# Tuning a helical minibinder against Ap4A hydrolase

The target is diadenosine tetraphosphate (Ap4A) hydrolase from Fodinicurvataceae: MQPDVEIHPALLKDCHDIGRLRMSRLLLMDEAAWPWLVLVPMRPNKVDWDDLDPMDSYRVCDEIRECSLALKRLYSPIKVNVAALGNQVPQLHIHVIARFEKDPAWPRPVWGVTEKRRYEPHALQQRIAEIERELHSSLGFADRKG

The starting design is a 71-residue minibinder: MSIRERVEALKRRINELEDILEELRDRIEEQGGRRASEEDKEAFKSLFQRFMPVRAVYWRLKRIEEEERRQ

The predicted pose of the binder on its target:
């Protein structure tokens, strides 16, 4: 049995913790311009998608689907982007991002936007609470300890 | 039973099946994977085959639920 891993410090610096899905820790990127989720599969030594065994891959895929549906129900985005693009943080993490025709980067990827829009505390609490409610049936798993 | 109630019941069943599948995978992995007993490998395959249809129905119902909310 493999214990869960610690989340890379850069992810903890840039993100807020929402909770634990079955396979992944669910984070919210500190960018108020987008509802932007980050899933971190809680397995040690996973860098790229193909490092996950098949069953873990299916679980992460389902978690991405649950998150995508949650964003659609909450925010009615024109599109949801899914990406595992992260060269500076080697720990595998998957972005699930609600996109809007008038969002600051449309139609480009959200990467490289020069002005960060951090959450104000009340807006952050509200965003986390609504995501938690929408994903209630999927959240609440305990971390695994070695 | 409403579609929401059916979706919730299937989610609980999926969680139960995944718990068992994970225990079997962990046991197989402790035995060295390729060298694990044929009994354990067959139990995993059999359970996975039962799991996949349940998962398929869950996602089908989730799509129906989403379509109804858009209307």
């Amino acid at each position: 049995m493999q214990p869960d891993v610690e989340i890379h410090p850069a992810l903890l610096k840039d993100c807020h913790d929402i909770g634990r899905l079955r396979m992944s820790r669910l984070l919210l990127m500190d960018e108020a311009a987008w509802p932007w989720l980050v899933l971190v599969p809680m397995r040690p030594n996973k860098v790229d998608w193909d490092d996950l065994d098949p069953m873990d891959s299916y679980r992460v895929c389902d978690e991405i689907r649950e998150c995508s549906l949650a964003l659609k129900r909450l925010y009615s985005p024109i599109k949801v982007n899914v990406a595992a693009l992260g060269n500076q943080v080697p720990q595998l993490h998957i972005h699930v991002i609600a996109r809007f025709e008038k969002d600051p980067a449309w139609p480009r990827p959200v990467w490289g936007v020069t002005e960060k829009r951090r959450y104000e505390p009340h807006a952050l609490q509200q965003r986390i609470a609504e995501i938690e409610r929408e994903l209630h049936s999927s959240l609440g798993f305990a971390d695994r300890k070695g | 039973m409403s579609i929401r109630e059916r979706v919730e019941a299937l989610k609980r069943r999926i969680n139960e099946l995944e718990d068992i599948l994970e225990e079997l995978r962990d046991r197989i992995e402790e035995q060295g994977g390729r060298r694990a007993s044929e009994e354990d490998k067959e139990a995993f395959k059999s359970l996975f085959q039962r799991f996949m249809p349940v998962r398929a129905v869950y996602w089908r119902l989730k799509r129906i639920e989403e379509e109804e909310r858009r209307q």

The site centers on a target helix carrying Met55, Arg59, Asp62, Arg65 and Glu66, with Arg22 and Arg43 on nearby loops. Two binder helices lie against it. All structures and binding outcomes here come from computation, not from measurement. Each variant is compared with the parent sequence, the best design so far, and its substitutions are kept only if it outperforms that parent.

1. In the S2T variant, predicted recognition of the target is about equal to that of the parent sequence. Binder position 2 lies in the N-terminal loop, where neither serine nor threonine makes a steady target contact. Ser2 stays.

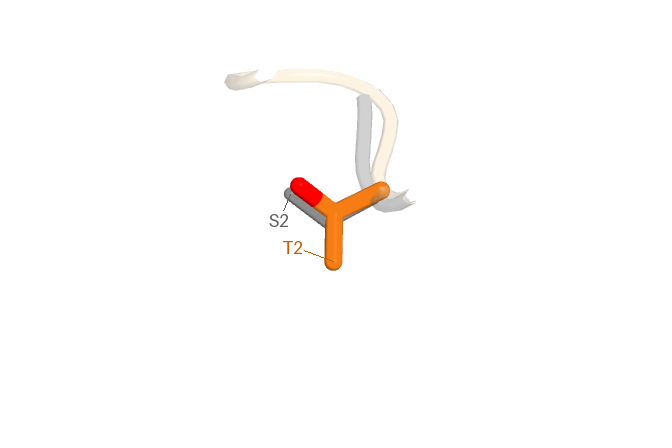
S2T, with no target residue close enough to draw; close-ups show the old side chain in gray, the new one in orange and target residues in blue. In every panel, a dashed line is a polar contact in that particular model; the text follows the consensus of the predictions, so the two can differ.

2. For R34A, the predicted binding outlook is positive, and this variant becomes the parent sequence. Neither side chain at this binder loop position holds the target. Elsewhere, binder Lys11 settles against target Ser137 and binder Glu66 against target Leu69, while binder Glu18 stops packing on target Arg59. Any benefit seems indirect, and the contacts do not reveal its cause.

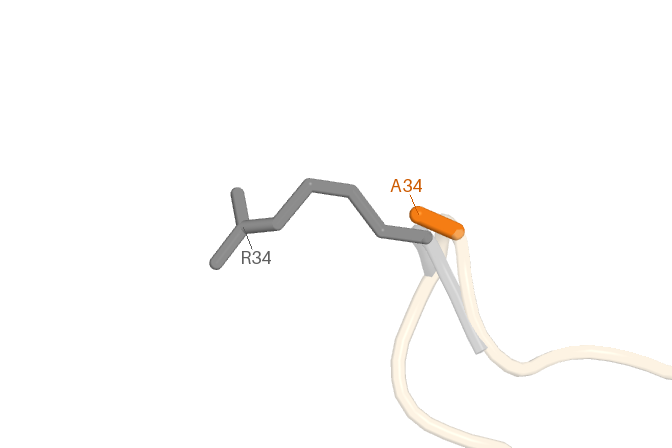
R34A, with the old binder laid onto the new pose and no target residue close enough to draw.

3. With K62I, the modelled hold on the target is essentially unchanged. Lys62, on the binder's second helix, forms a salt bridge with target Glu66 and rests against target Leu69. Isoleucine only grazes target Leu69 and Arg73, which suggests that the salt bridge is dispensable. The parent keeps its lysine.

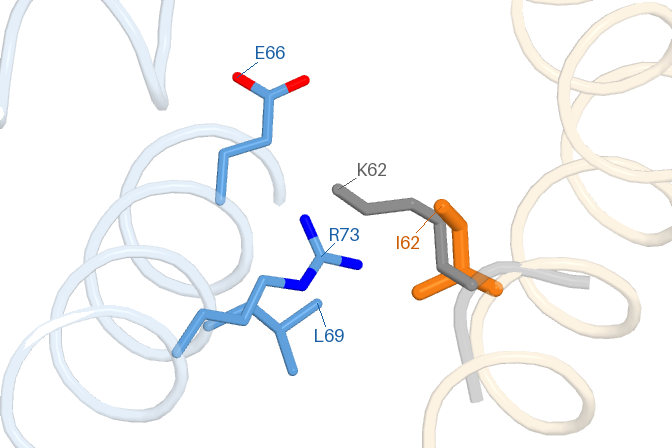
K62I, shown with target Glu66, Leu69 and Arg73.

4. With E8A/M52L, binding is expected to increase, and both substitutions are carried forward. On the binder's first helix, Glu8 only brushes target His136, and alanine makes no steady contact. On the second, Leu52 packs against target Tyr58, where methionine had no lasting partner. The pose also shifts, with binder Asn15 gaining contacts to target Arg22 and binder Lys11 losing its bridge to target Glu66. Leucine against an aromatic ring is a plausible gain, but neither substitution is tested alone.

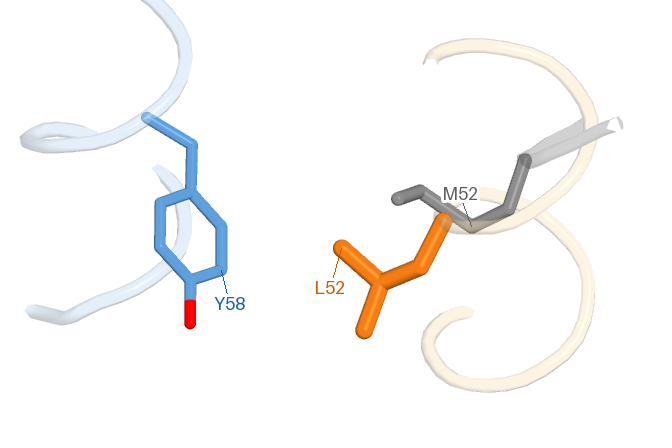
M52L, shown with target Tyr58.

5. In the E66D/R69A variant, predicted recognition is poorer than in the parent sequence. Near the end of the binder's second helix, Glu66 packs on target Leu69, which the shorter aspartate scarcely reaches. Binder Arg69 lies against target Arg73 despite their like charges, and alanine gives up that contact. Binder Lys62 also loses its salt bridge. Reduced reach may be the problem, though either substitution could be responsible.

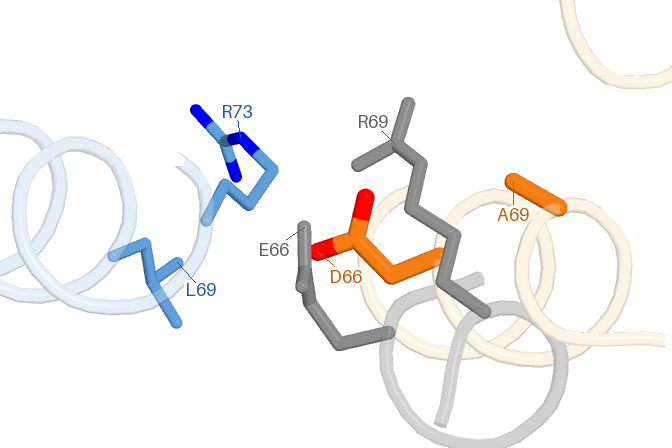
E66D/R69A, shown with target Leu69 and Arg73.

6. For E18N/D40T, the predicted outlook is strongly negative. Glu18, on the binder's first helix, forms salt bridges with target Arg22 and Arg59. Neutral asparagine instead packs on Arg22 and makes a backbone hydrogen bond with Arg59, while binder Asn15 loses some of its grip on Arg22. Binder position 40, in the second helix, has no steady contact before or after. The visible changes cluster around position 18, but the pair does not establish the cause.

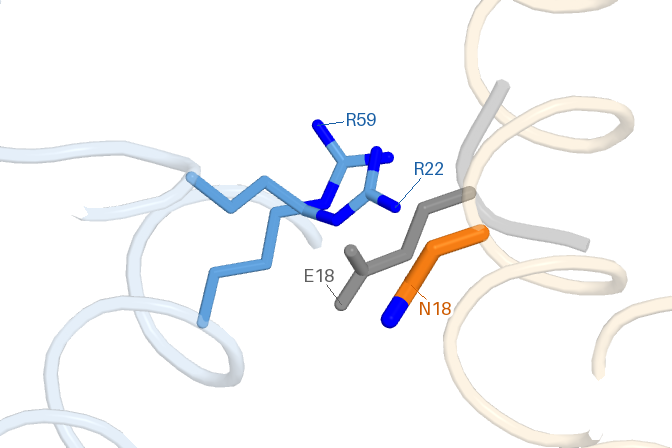
E18N, shown with target Arg22 and Arg59.

7. With K11E, the modelled hold loosens sharply. Lys11, on the binder's first helix, packs against target Leu139, whereas glutamate only skims the target stretch from Ser137 to Gly140. Losing that packing and placing a negative charge near target Glu66 may both contribute.

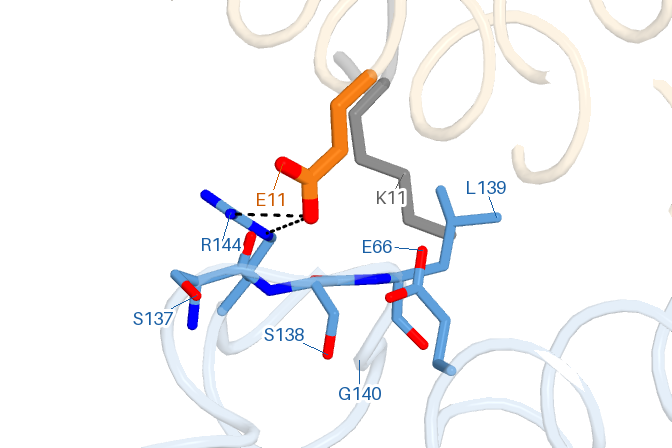
K11E, shown with target Glu66, Ser137, Ser138, Leu139, Gly140 and Arg144.

8. Once F48Y is introduced, binding is expected to fall far below that of the parent sequence. Phe48, on the binder's second helix, packs against target Met55 and Tyr58. Tyrosine keeps only the Met55 contact, and binder Arg55 also comes away from target Tyr58. The added hydroxyl may be hard to accommodate in this largely nonpolar patch.

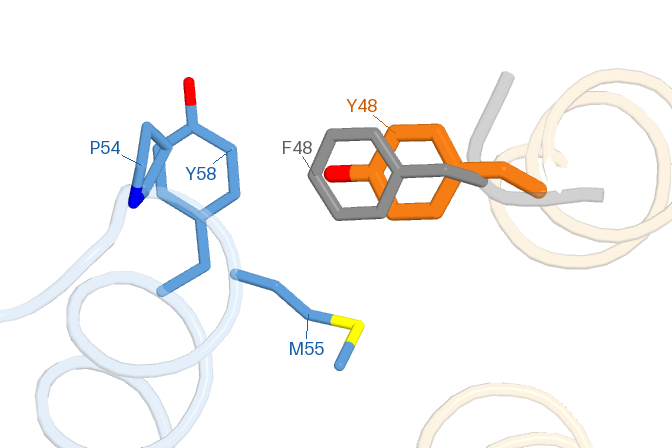
F48Y, shown with target Pro54, Met55 and Tyr58.

9. In the F48L variant, predicted recognition is poorer. Leucine is nonpolar, but it keeps neither of phenylalanine's contacts with target Met55 and Tyr58, and binder Arg55 again leaves that tyrosine. Taken with F48Y, this suggests that the position needs both the reach and the nonpolar edge of a plain phenyl ring.

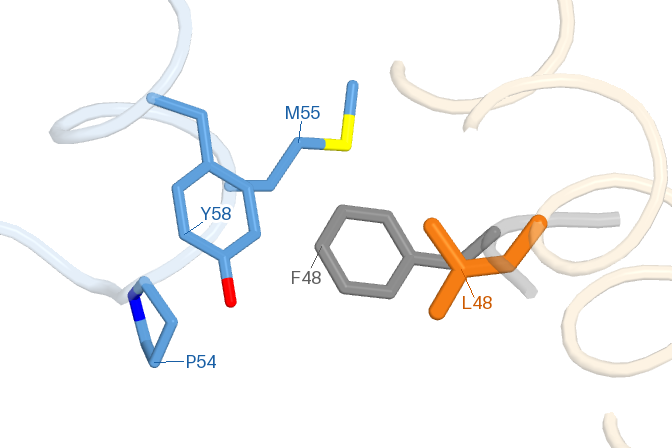
F48L, shown with target Pro54, Met55 and Tyr58.

10. For K62Y, the predicted outlook is negative. The binder trades its lysine salt bridge with target Glu66 for packing on target Leu69 and Ser138 and a hydrogen bond to target Arg73. These new contacts bring no net benefit. Since isoleucine also lacks the bridge and is tolerated, an awkward fit of the bulky ring is one possible explanation.

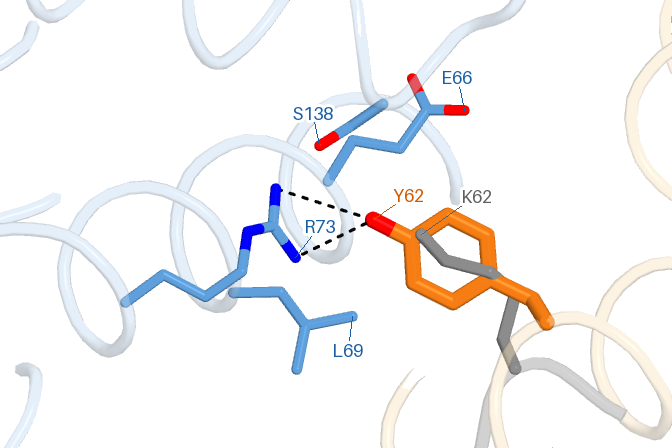
K62Y, shown with target Glu66, Leu69, Arg73 and Ser138.

11. With K62T, the modelled hold loosens greatly. Threonine replaces the bridge to target Glu66 with a hydrogen bond to target Arg65. Farther away, binder Glu18 loses its bridge to target Arg22, and binder Arg25 stops packing on target Met55. The new hydrogen bond may favor a less suitable seating of the binder, but the contacts do not fully explain the gap between threonine and isoleucine.

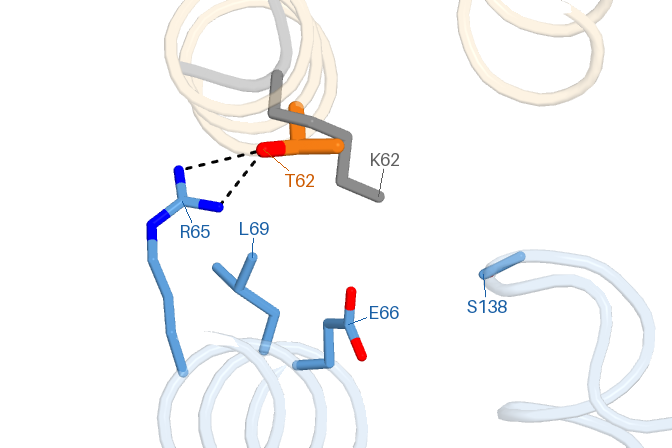
K62T, shown with target Arg65, Glu66, Leu69 and Ser138.

12. With E18M/E22R, binding is expected to drop steeply, and the binder can no longer be placed reliably. In the parent, these first-helix glutamates face a basic patch: Glu18 pairs with target Arg22 and Arg59, and Glu22 with target Arg43 and Arg59. Removing both acids and adding a positive charge probably makes this face repulsive, although each substitution's share is unknown.

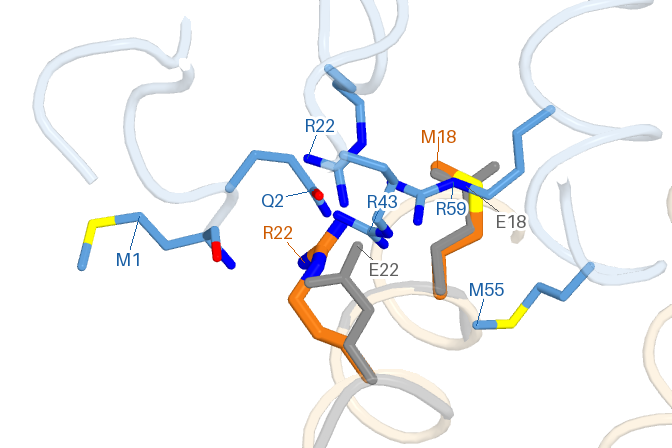
E18M/E22R laid onto the earlier design's pose, with target Met1, Gln2, Arg22, Arg43, Met55 and Arg59.

13. In the F51W variant, predicted recognition improves, giving a new parent sequence. Phe51, on the binder's second helix, has no steady target contact, while tryptophan packs against target Met55, Tyr58 and Arg59. The larger indole appears to span a gap that phenylalanine cannot, extending the patch formed by binder Phe48 and Leu52. A close like-charge approach between binder Arg55 and target Arg65 also disappears.

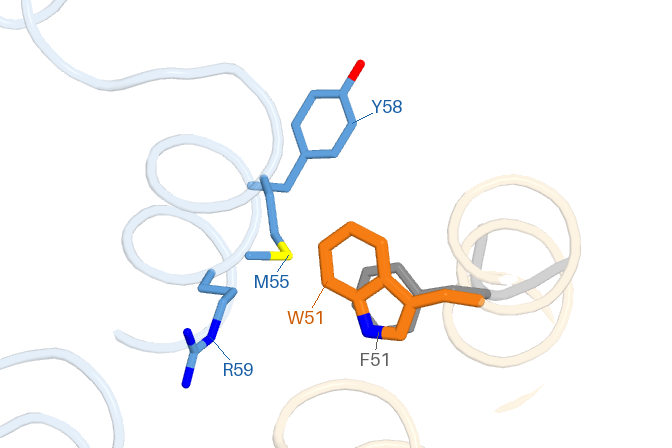
F51W, shown with target Met55, Tyr58 and Arg59.

14. For E22K, the predicted outlook is negative. Binder Glu22 forms a hydrogen bond with target Gln2 and salt bridges with target Arg43 and Arg59. Lysine loses these and sits near the like charge of target Arg22, while binder Trp51 slips off target Arg59. As with E18M/E22R, a positive charge here seems poorly matched to the surrounding arginines.

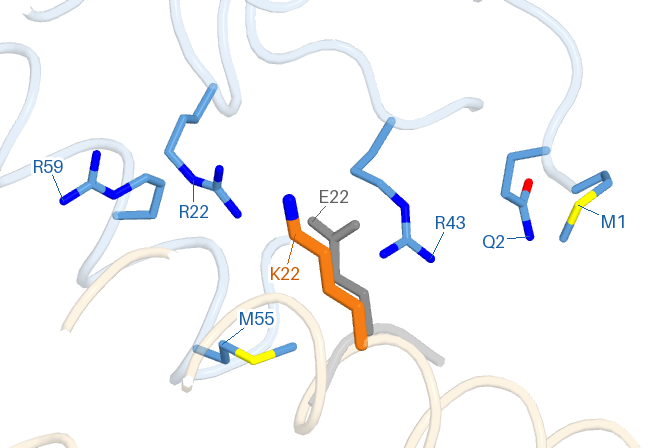
E22K, shown with target Met1, Gln2, Arg22, Arg43, Met55 and Arg59.

15. With P53G, the modelled hold is about the same. Neither residue at this position in the binder's second helix contacts the target steadily. Binder Phe44 stops packing on target Met55, at no evident cost, and the parent retains Pro53.

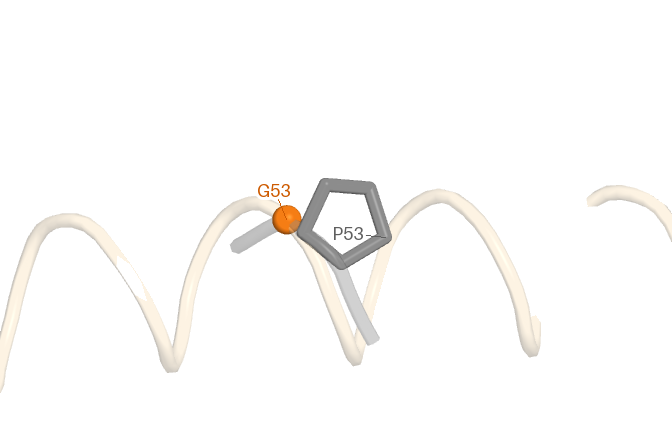
P53G, with no target residue close enough to draw.

16. Once E18V is introduced, binding is expected to stay roughly level, so Glu18 remains. Valine gives up the salt bridges to target Arg22 and Arg59 but still packs on Arg59. Binder Ile14 now meets target Leu139, and binder Lys11 forms hydrogen bonds with the target backbone at His136 and Ser138, which may compensate. An acid is evidently optional here, so lost charge alone is unlikely to explain E18N/D40T.

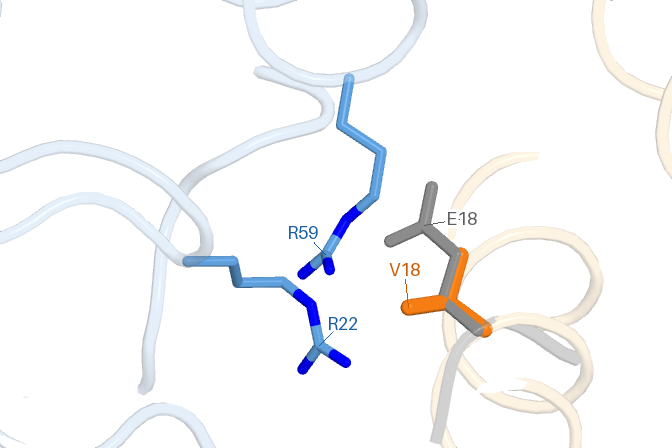
E18V, shown with target Arg22 and Arg59.

17. In the E18R variant, predicted recognition is far poorer, and no dependable binding pose emerges. The substitution puts a long, positive side chain where binder Glu18 bridges target Arg22 and Arg59. Given that neutral valine is tolerated, repulsion or crowding is a likelier cause than the missing salt bridges.

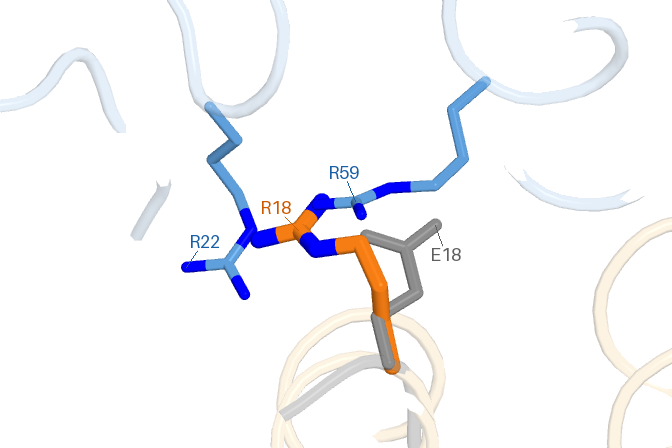
E18R laid onto the earlier design's pose, with target Arg22 and Arg59.

18. For N15M/R55L, the predicted outlook is strongly negative, with the binder's placement left uncertain. In the parent, Asn15 on the first helix packs against target Arg22 and forms hydrogen bonds with it, while Arg55 on the second bridges to target Asp62. Nonpolar side chains cannot supply the same polar pairing. Either loss, or both, may account for the result.

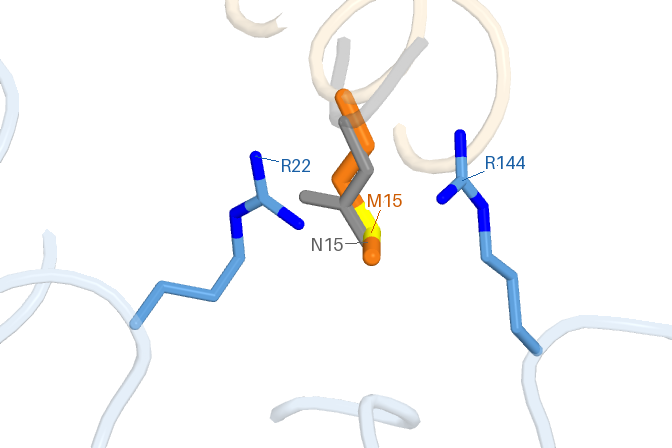
N15M, shown with target Arg22 and Arg144.

The best design overall is the one from variant 13. It carries E8A/R34A/F51W/M52L and is predicted to bind far better than the starting design, with a confidently modelled interface.

Its sequence is: MSIRERVAALKRRINELEDILEELRDRIEEQGGARASEEDKEAFKSLFQRWLPVRAVYWRLKRIEEEERRQ

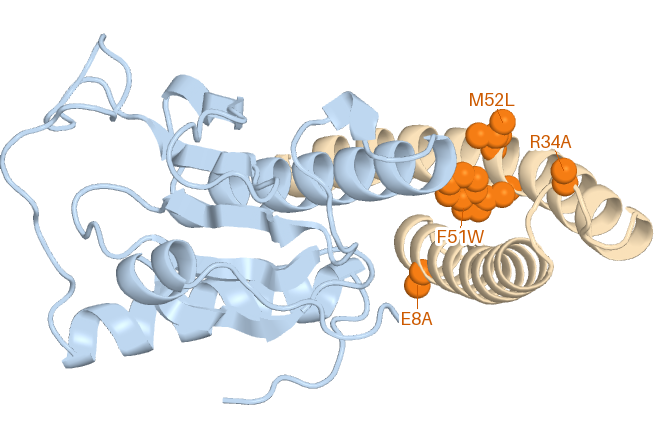
The final complex, with the target in pale blue, the binder in pale orange and side chains that differ from the start as orange spheres.

The predictions favor a binder that covers target Met55 and Tyr58 with well-fitted nonpolar side chains: phenylalanine at binder position 48, tryptophan at 51 and probably leucine at 52. Fit matters, since both tyrosine and leucine at 48 lower predicted binding.

Facing target Arg22, Arg43 and Arg59, they favor glutamate at binder position 22 and either glutamate or valine at 18. Positive charge is best avoided at both, as is glutamate in place of binder Lys11. Binder Asn15 and Arg55 look worth keeping as polar partners for target Arg22 and Asp62, though they are only tested together.

Farther along the target helix, the best design lays binder Tyr58 and Trp59, neither of them varied, against the stretch from target Asp62 to Glu66. Beside them, the predictions favor lysine or isoleucine over tyrosine or threonine at binder position 62. They also favor leaving binder Glu66 and Arg69, again tested only as a pair, long enough to pack against target Arg73.